# An antibody Fv against a DUF4283 domain

Target, a DUF4283 domain-containing protein from Fagaceae: MEKNSLVNTGLVGKLLSDRVINKNVIKAIILKAWRTSKSVQIVDLKENIFFFKFACEGDKKRILELGPWNIEGFPLILKRWHQNLSIEDMDFSSIPIWI

Starting Fv, heavy-chain and light-chain variable domains: VH: QVQLVQSGAEVKKPGSSVKVSCKASGGIIRQLAISWVRQAPGQGLEWMGWILPVFGAANYAQKFQGRVIITADESSNTAYMELNSLKSEDTAVYYCAKGLYDEDDGLPFDINGALDIWGQGTMVTVSS VL: DIVLTQTPLSLPVSLGDQASISCRSSQSLLDGFGDNNLHWYLQKPGQSPKLLIYKASNRFSGVPDRFSGSGSGTDFTLKISRVEAEDLGVYFCSQGDNDKEATFGAGTKLELK

Modelled complex:
């Protein structure tokens, strides 16, 4: 059985923009900027909120450590996902910048 | 195990709306990915959209954008699909179905993947 | 959208026969995680669809060993080694990942000769 790393390989991200930006453009820019060693799947959750599914933990850790990220002039705020955490429980308006 | 029980059959007039319910038991709707799929008489399956209540996120097939609203009510453990501006071609059986949850993965994000638990279906007839 | 083409559309069999159903995708379903995102369902008369095979080759819990799935990329096959009466109905392939609208094949009716 392959290691169950997918629960631990997910991040929720919010692009702090006051407008809706073309999703495909944002995804392409993020993937190009991140240059992960393996694939990243991006799930649209809400306006400017995404779930990032990483194929390996190493990529996830690097992306977190190289942050904060700026995409098209706007901050992309990343938080670790836990199975029992909902998006309503995540406070993106006053996010600690320390990890 | 999770079970999905849908509301009963409905007969509607063109131009009206229908709201089909999908009550979960044996699981908490908040933690499920729920898709809606319909099947016109004698035809194949057509995906309509999904909801991820944990994220408050819903997505709709392009064909139904603007006419369909998918919601969830956590207090009643029930998902809903509302289809507006009904036409005779909307006559179909409407199913809710749960995304396959990989026990090893633990992720609720197999929304457009395999659907492992299906409701019994709700026949909606739009008489012209 | 990704088009799934099932062949044949009708497959007459005798009980005990081996059956084979094909599903061809207009685009590769192999993702960057190494999964082929193609799934198989059986819909028996008067019932909801039931999941048989997920991600091309994984048999869902409770599905008999006579069902097997294979294929990769664009070409996929569902095989039934010995058809039983309870296997009669319409078989659908479907595809989807989190970024795309799910789509279904038109179905293959498995029926007695």
């Amino acid at each position: 059985m392959e290691k169950n790393s997918l629960v631990n390989t997910g991040l929720v991200g919010k692009l702090l923009s006051d407008r809706v930006i073309n999703k495909n453009v944002i995804k392409a820019i993020i993937l190009k900027a991140w240059r992960t060693s393996k694939s990243v799947q991006i799930v649209d959750l809400k306006e400017n909120i995404f779930f990032f599914k990483f194929a390996c933990e190493g990529d996830k850790k690097r992306i977190l450590e190289l942050g904060p990220w700026n995409i098209e002039g706007f901050p992309l705020i990343l938080k670790r996902w836990h199975q029992n955490l909902s998006i309503e429980d995540m406070d993106f308006s006053s996010i600690p910048i320390w990890i | 195990q999770v079970q999905l029980v849908q509301s009963g059959a409905e007969v509607k007039k063109p131009g009206s709306s229908v709201k089909v319910s999908c009550k979960a038991s044996g699981g908490i709707i908040r933690q499920l990915a729920i898709s809606w799929v319909r099947q016109a008489p004698g035809q194949g399956l057509e995906w309509m959209g999904w909801i991820l209540p944990v994220f408050g996120a819903a997505n709709y097939a392009q064909k139904f954008q603007g006419r369909v609203i998918i919601t969830a009510d956590e207090s009643s453990n029930t998902a809903y699909m509302e289809l507006n501006s009904l036409k005779s071609e909307d006559t179909a059986v409407y199913y809710c179905a749960k995304g396959l949850y990989d026990e090893d993965d633990g992720l609720p994000f197999d929304i457009n993947g395999a659907l492992d638990i299906w409701g019994q279906g709700t026949m909606v007839t739009v008489s012209s | 959208d990704i088009v799934l083409t099932q062949t044949p559309l009708s497959l007459p069999v005798s009980l005990g026969d081996q059956a084979s159903i094909s599903c061809r995708s207009s685009q590769s379903l192999l993702d960057g995680f190494g999964d082929n995102n193609l799934h198989w369902y059986l819909q028996k008369p008067g019932q909801s669809p039931k999941l048989l095979i997920y991600k091309a080759s994984n048999r869902f819990s409770g599905v008999p060993d006579r069902f097997s799935g294979s294929g990769s990329g664009t070409d996929f096959t569902l095989k039934i080694s010995r058809v039983e009466a309870e296997d009669l109905g319409v078989y659908f392939c479907s595809q989807g990942d989190n970024d795309k609208e799910a789509t279904f094949g038109a179905g293959t009716k498995l029926e007695l000769k």

The site centered on target strand residues Q41, V43, L45, F51 and K53, with W81 and I87 alongside. At the start, heavy-chain V54, F55 and A57 covered the hydrophobic patch of target L45, W81 and I87. In CDR-H3, heavy-chain L107 and F109 lay against target F51, and heavy-chain D105 formed a salt bridge with target K53. Light-chain F33 and N98 both met target Q41.

All structures and binding outcomes here came from computational prediction, and none was measured. Residues were numbered sequentially along each chain. Each mutant was built on, and compared with, the best design so far, called the reference.

## The strands and the hydrophobic patch

Heavy-chain I111->L / light-chain N98->L was predicted to boost binding, and this mutant became the reference. Heavy-chain I111 had only grazed target V43, while light-chain N98 had packed against target Q41 and V43 and hydrogen-bonded to Q41. Neither leucine made a steady contact, although light-chain D99 now rested on target V43. The contacts did not readily explain the gain, but the asparagine's hydrogen bond appeared dispensable.

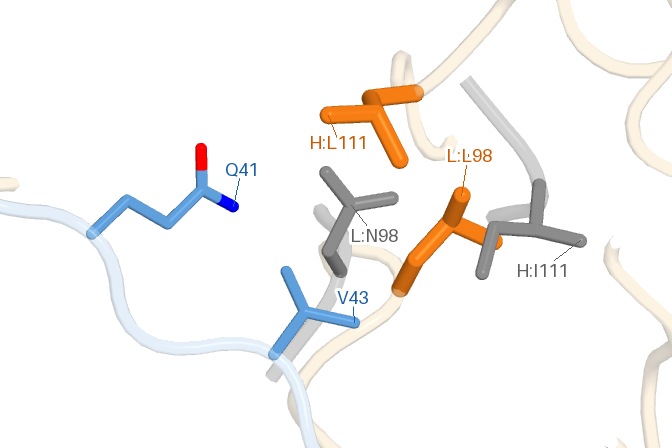
Light-chain N98->L and heavy-chain I111->L near target Q41 and V43, with old side chains gray, new ones orange and target residues blue. The close-ups each come from a single predicted structure, whose polar contacts are dashed; a bond that most other predictions lack is treated as absent in the text.

The calculation strongly disfavored heavy-chain F55->A / light-chain G32->Y. Heavy-chain F55 had filled the space among target L45, F51, W81 and I87, and the backbone of light-chain G32 had hydrogen-bonded to target S39. The mutant could not be placed with confidence. Alanine probably left the hydrophobic patch uncovered, while tyrosine may have crowded CDR-L1; either could have been responsible.

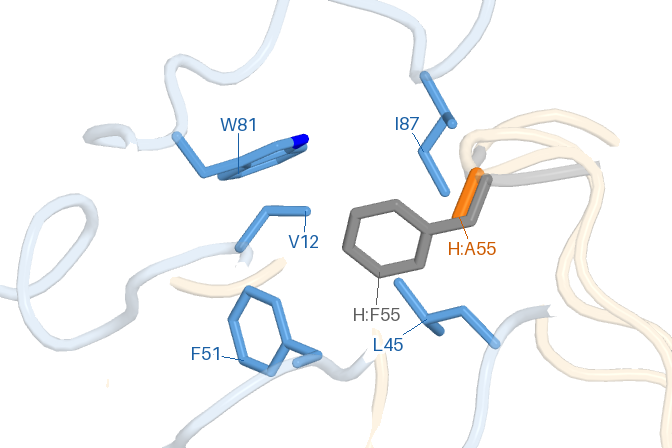
Heavy-chain F55->A, laid onto the earlier pose, with target V12, L45, F51, W81 and I87.

Heavy-chain G106->L / heavy-chain F109->L / light-chain F33->L was predicted to diminish binding sharply. Heavy-chain G106 had skimmed target L6, V7 and T9, heavy-chain F109 had lain on target F51 and W81, and light-chain F33 had spanned target S39, V40, Q41, K53 and A55. No reliable pose emerged. Leucine lacks the broad face of an aromatic ring and the backbone freedom of glycine, so each substitution had a plausible cost.

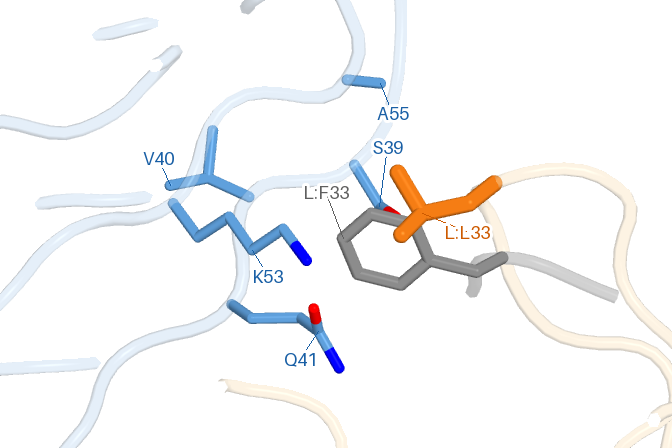
Light-chain F33->L beside target S39, V40, Q41, K53 and A55.

Heavy-chain Y101->M / light-chain D99->Y was disfavored by the calculation. Heavy-chain Y101 had brushed target E2 and K3, whereas methionine found no steady partner. Light-chain Y99 packed on target V43, as the aspartate had. Elsewhere, light-chain F33 gained target F54, but heavy-chain F109 left target F51 and light-chain G32 lost its hydrogen bond to target S39, suggesting that neighboring loops had shifted.

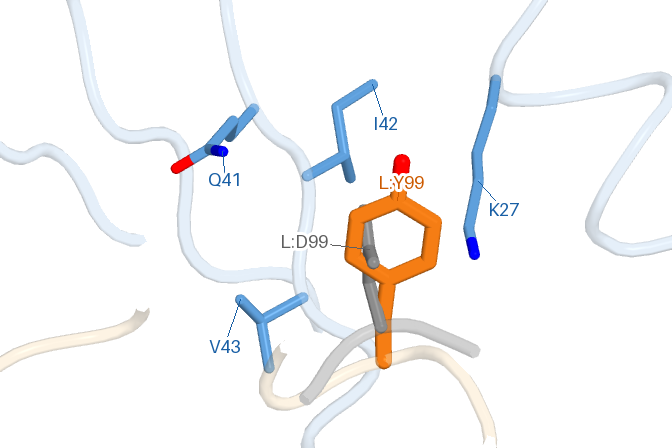
Light-chain D99->Y with target K27, Q41, I42 and V43.

## The flanks of CDR-H3

Heavy-chain A114->G left predicted binding about the same, and the reference was kept. Neither residue touched the target steadily. Nearby contacts were traded: heavy-chain L107 moved from target K53 to W81, and light-chain L98 replaced D99 against target V43.

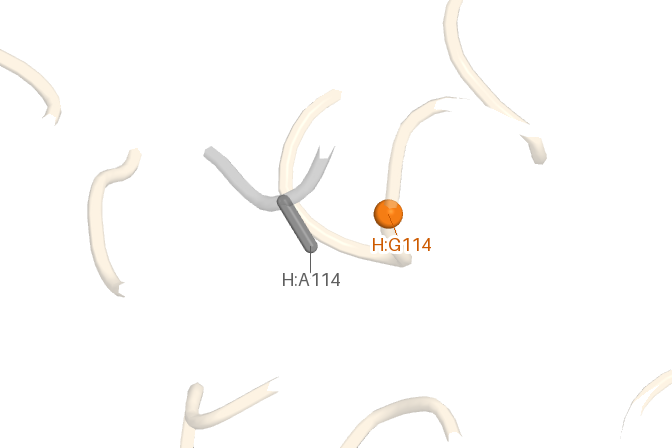
Heavy-chain A114->G, with no target residue close enough to draw.

The calculation was likewise indifferent to heavy-chain L100->Q / heavy-chain N112->R / light-chain A56->G, which was not carried forward. None of the original residues had a steady target contact, and only the arginine acquired one, against target Q41. It also brought a positive charge close to target K53, which may have offset the added packing.

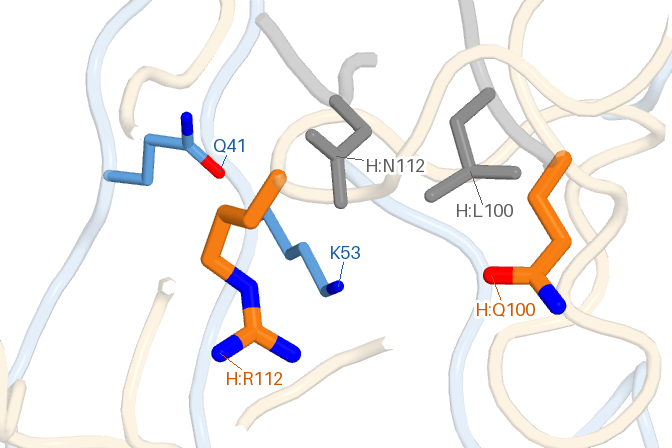
Heavy-chain N112->R and L100->Q with target Q41 and K53.

Heavy-chain Y101->P / heavy-chain D104->S / light-chain A56->G was favored by the calculation and became the new reference. Proline gave up the tyrosine's glancing contact with target E2 and K3, serine just reached target N8, and glycine remained out of contact.

The more telling changes lay next door. Heavy-chain D105 gained a backbone-to-backbone hydrogen bond with target G10 and packed on target F51, while heavy-chain F109 left F51 and heavy-chain L107 exchanged target K53 for W81. Proline restricts the backbone and serine removes a charge from an acidic stretch, so together they may have reshaped CDR-H3, though no single substitution could be credited.

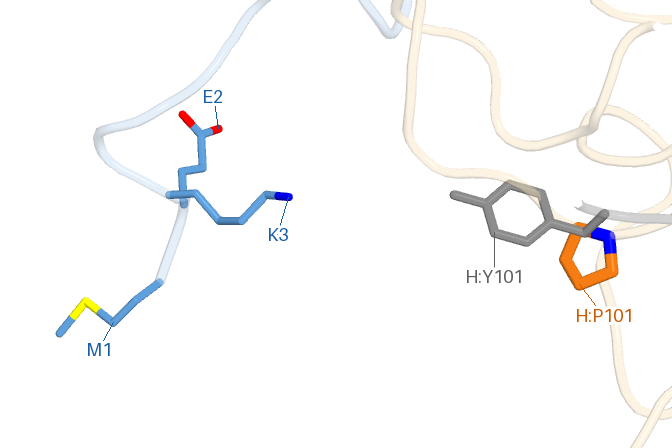
Heavy-chain Y101->P beside target M1, E2 and K3.

For heavy-chain L100->Q / N112->R / A114->G, the prediction was greatly diminished binding. Arginine again packed on target Q41, and the other positions stayed out of contact. However, heavy-chain D105 lost its bond to target G10 and its packing on F51, and heavy-chain L107 lost target W81. The loop arrangement just acquired seemed to have come undone.

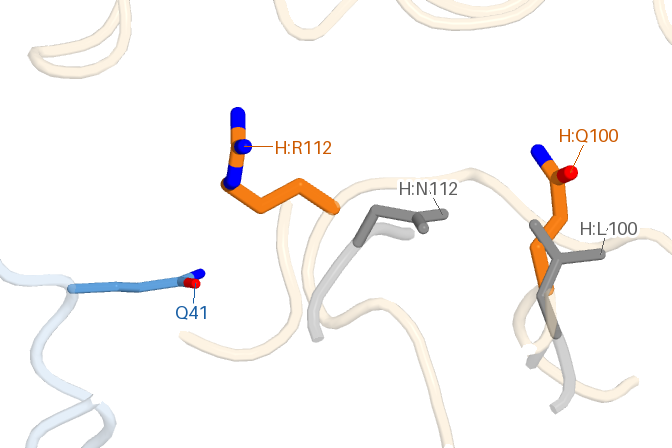
Heavy-chain N112->R and L100->Q with target Q41.

## Around target Q41, F51 and K53

Heavy-chain L107->I / light-chain D99->S was predicted to diminish binding. Leucine had bridged target F51 and W81, whereas isoleucine lay on F51 and K53. Serine only grazed the target Q41 and V43 surface on which aspartate had packed. Heavy-chain P108 and F109 picked up target W81 and F51, respectively, but heavy-chain D105 lost target G10 and F51. Isoleucine branches closer to the backbone and may have shifted the loop, although the shorter serine could also have mattered.

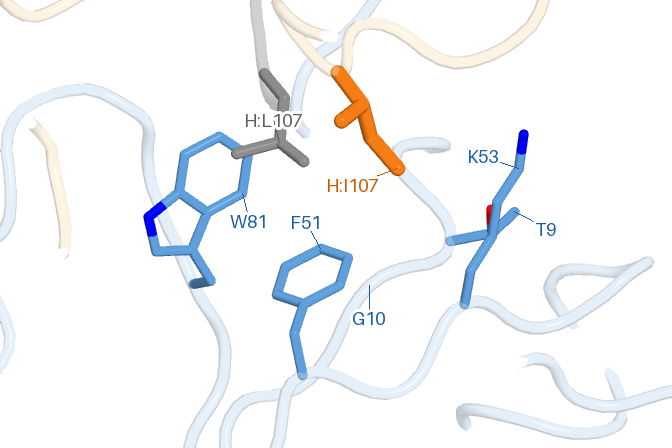
Heavy-chain L107->I among target T9, G10, F51, K53 and W81.

Heavy-chain N112->R / light-chain E101->P was neither favored nor disfavored, so the reference stood. Arginine made a hydrogen bond to target Q41 where asparagine had no steady contact, and light-chain F33 gained target V40. Light-chain position 101 stayed out of contact. An extra hydrogen bond did not guarantee a predicted gain.

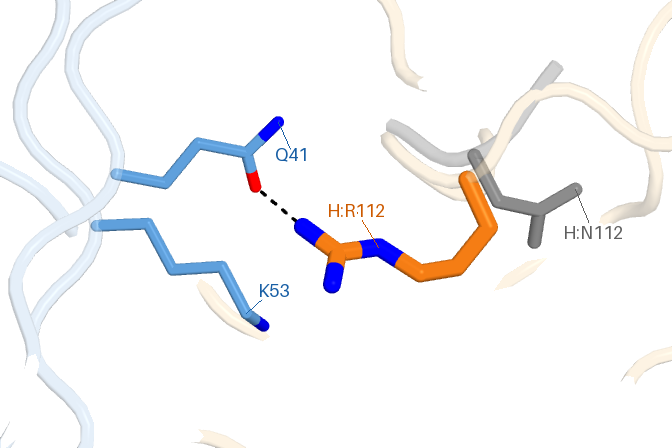
Heavy-chain N112->R with target Q41 and K53.

The calculation disfavored heavy-chain N112->R / light-chain G96->I. Arginine packed on target Q41, while neither residue at light-chain position 96 made a steady contact. Salt bridges appeared from heavy-chain D102 to target K53 and from light-chain D99 to target K27, and light-chain D97 hydrogen-bonded to target Q41. Yet heavy-chain L107 lost target W81, and light-chain D99 lost its packing on target Q41. Since the preceding mutant tolerated the arginine, isoleucine crowding CDR-L3 was the likelier cause.

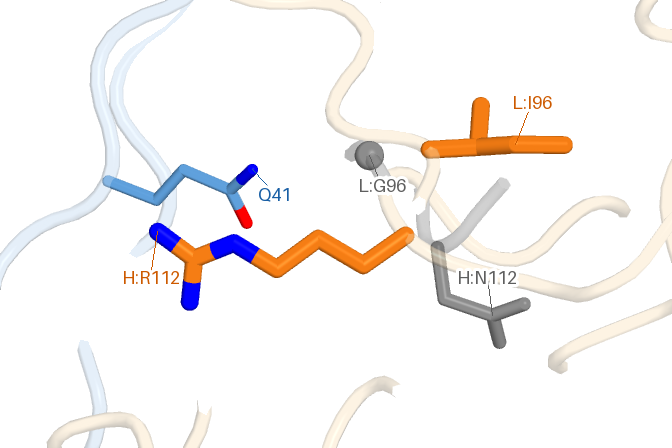
Heavy-chain N112->R and light-chain G96->I with target Q41.

On its own, heavy-chain D105->T was predicted to diminish binding. The aspartate had made backbone hydrogen bonds with target N8 and G10, packed on target F51 and K53, and formed a salt bridge with K53. Threonine retained only the packing on K53, and a replacement salt bridge from heavy-chain D102 did not make up the loss. Aspartate probably suited this position both in charge and in the backbone shape it allowed.

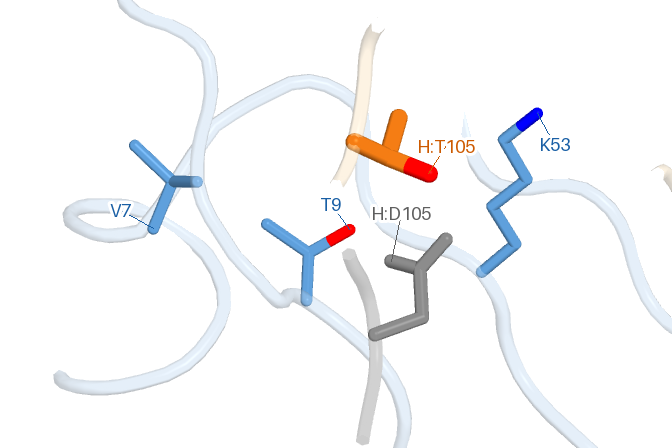
Heavy-chain D105->T, with the old binder laid onto the new pose, beside target V7, T9 and K53.

## The framing of CDR-H3 and CDR-L3

Heavy-chain N112->R / heavy-chain A114->G / light-chain G96->I was strongly disfavored. Of the new residues, only arginine contacted the target, at Q41. Heavy-chain D105 lost target G10 and F51, and heavy-chain W50 lost target V43, despite new polar contacts from heavy-chain R30, D102 and G106. This mutant differed from the earlier arginine and isoleucine pair only by heavy-chain A114->G and fared worse. Glycine there, harmless in an earlier reference, may have loosened the base of the reshaped loop.

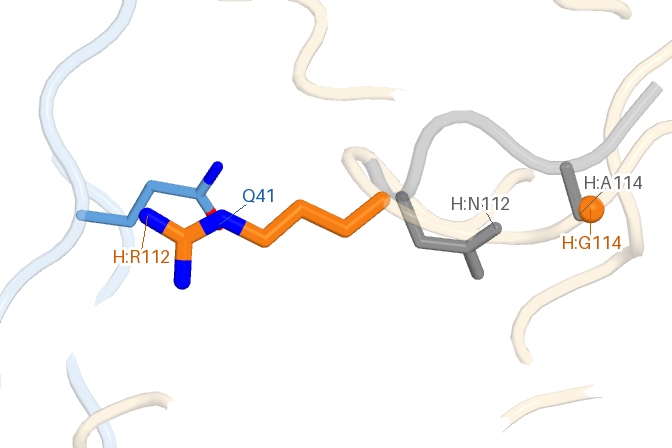
Heavy-chain N112->R and A114->G with target Q41.

A large drop in binding was predicted for heavy-chain L111->P / light-chain D97->R / light-chain L98->P. In this reference, heavy-chain L111 had settled against target Q41, V43, F51 and K53, while light-chain D97 and L98 only brushed target Q41 and V43, respectively. The mutant had no dependable pose. Lost leucine packing, prolines distorting the loops and a reversed charge were all possible causes.

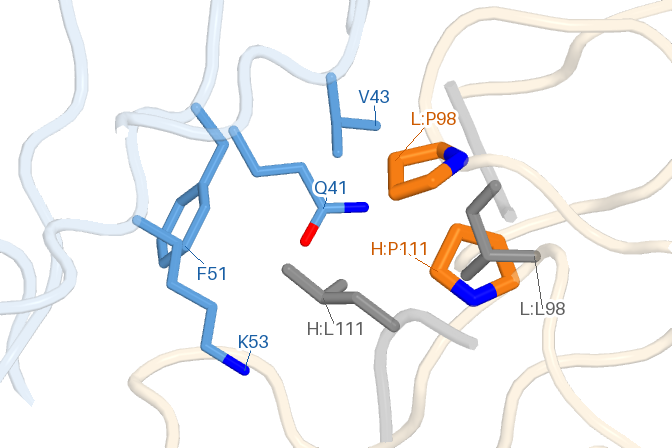
Heavy-chain L111->P and light-chain L98->P, laid onto the earlier pose, with target Q41, V43, F51 and K53.

Heavy-chain L100->Q alone was predicted to boost binding and became the reference. Neither leucine nor glutamine touched the target steadily, so the contacts offered no explanation; an indirect effect on CDR-H3 was possible. Both earlier mutants with this glutamine had also carried heavy-chain N112->R and another substitution, which may have masked its benefit.

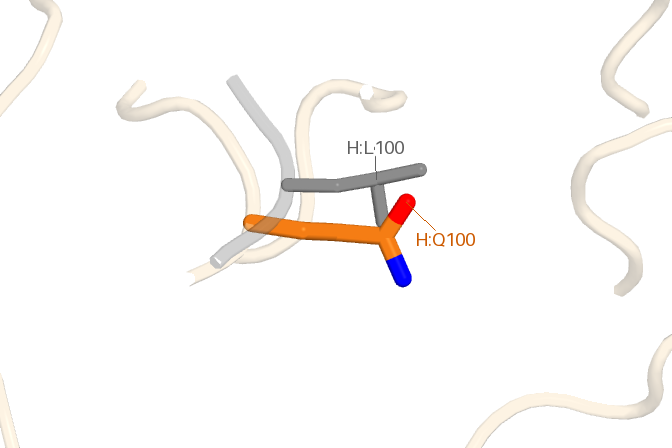
Heavy-chain L100->Q, with no target residue near enough to draw.

## The interface as a whole

That last mutant was the best overall, carrying heavy-chain L100->Q / Y101->P / D104->S / I111->L and light-chain A56->G / N98->L. The calculation greatly favored it over the start, although the predicted interface was only moderately confident.

Final Fv: VH: QVQLVQSGAEVKKPGSSVKVSCKASGGIIRQLAISWVRQAPGQGLEWMGWILPVFGAANYAQKFQGRVIITADESSNTAYMELNSLKSEDTAVYYCAKGQPDESDGLPFDLNGALDIWGQGTMVTVSS VL: DIVLTQTPLSLPVSLGDQASISCRSSQSLLDGFGDNNLHWYLQKPGQSPKLLIYKGSNRFSGVPDRFSGSGSGTDFTLKISRVEAEDLGVYFCSQGDLDKEATFGAGTKLELK

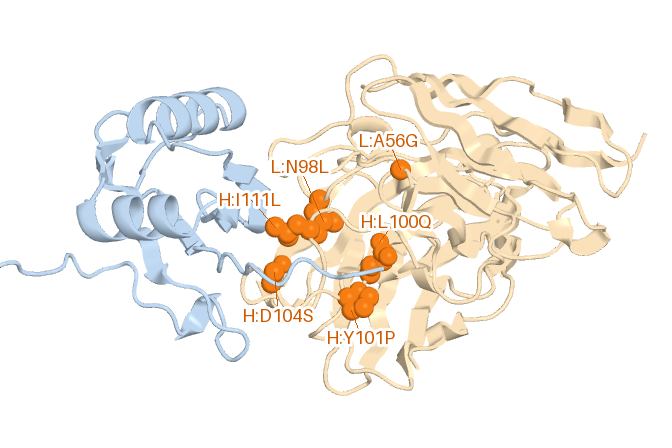
The final complex, with the target pale blue, the binder pale orange and side chains that differ from the start as orange spheres.

The predictions favored hydrophobic cover for target L45, F51, W81 and I87, supplied by an aromatic ring at heavy-chain F55 and a leucine at heavy-chain L107. Heavy-chain L111 covered target V43 and its strand neighbors, and the ring of light-chain F33 lay across target Q41, K53 and A55. Support for these side chains came from their contacts and from mutants with several substitutions. The most direct evidence was for aspartate at heavy-chain position 105, which paired with target K53 while its backbone bonded to target N8 and G10.

Away from the main contacts, the predictions favored glutamine at heavy-chain position 100 and the combination of heavy-chain P101, heavy-chain S104 and light-chain G56. They disfavored combinations that shrank the aromatic contacts, replaced light-chain D99, added bulk at heavy-chain G106 or light-chain G32 or G96, or put proline at heavy-chain position 111 and light-chain position 98. Once CDR-H3 had been reshaped, alanine was preferred over glycine at heavy-chain position 114, and arginine at heavy-chain position 112 brought no evident benefit. Extra polar contacts did not appear to compensate for displacing heavy-chain D105 and L107 from target G10, F51 and W81.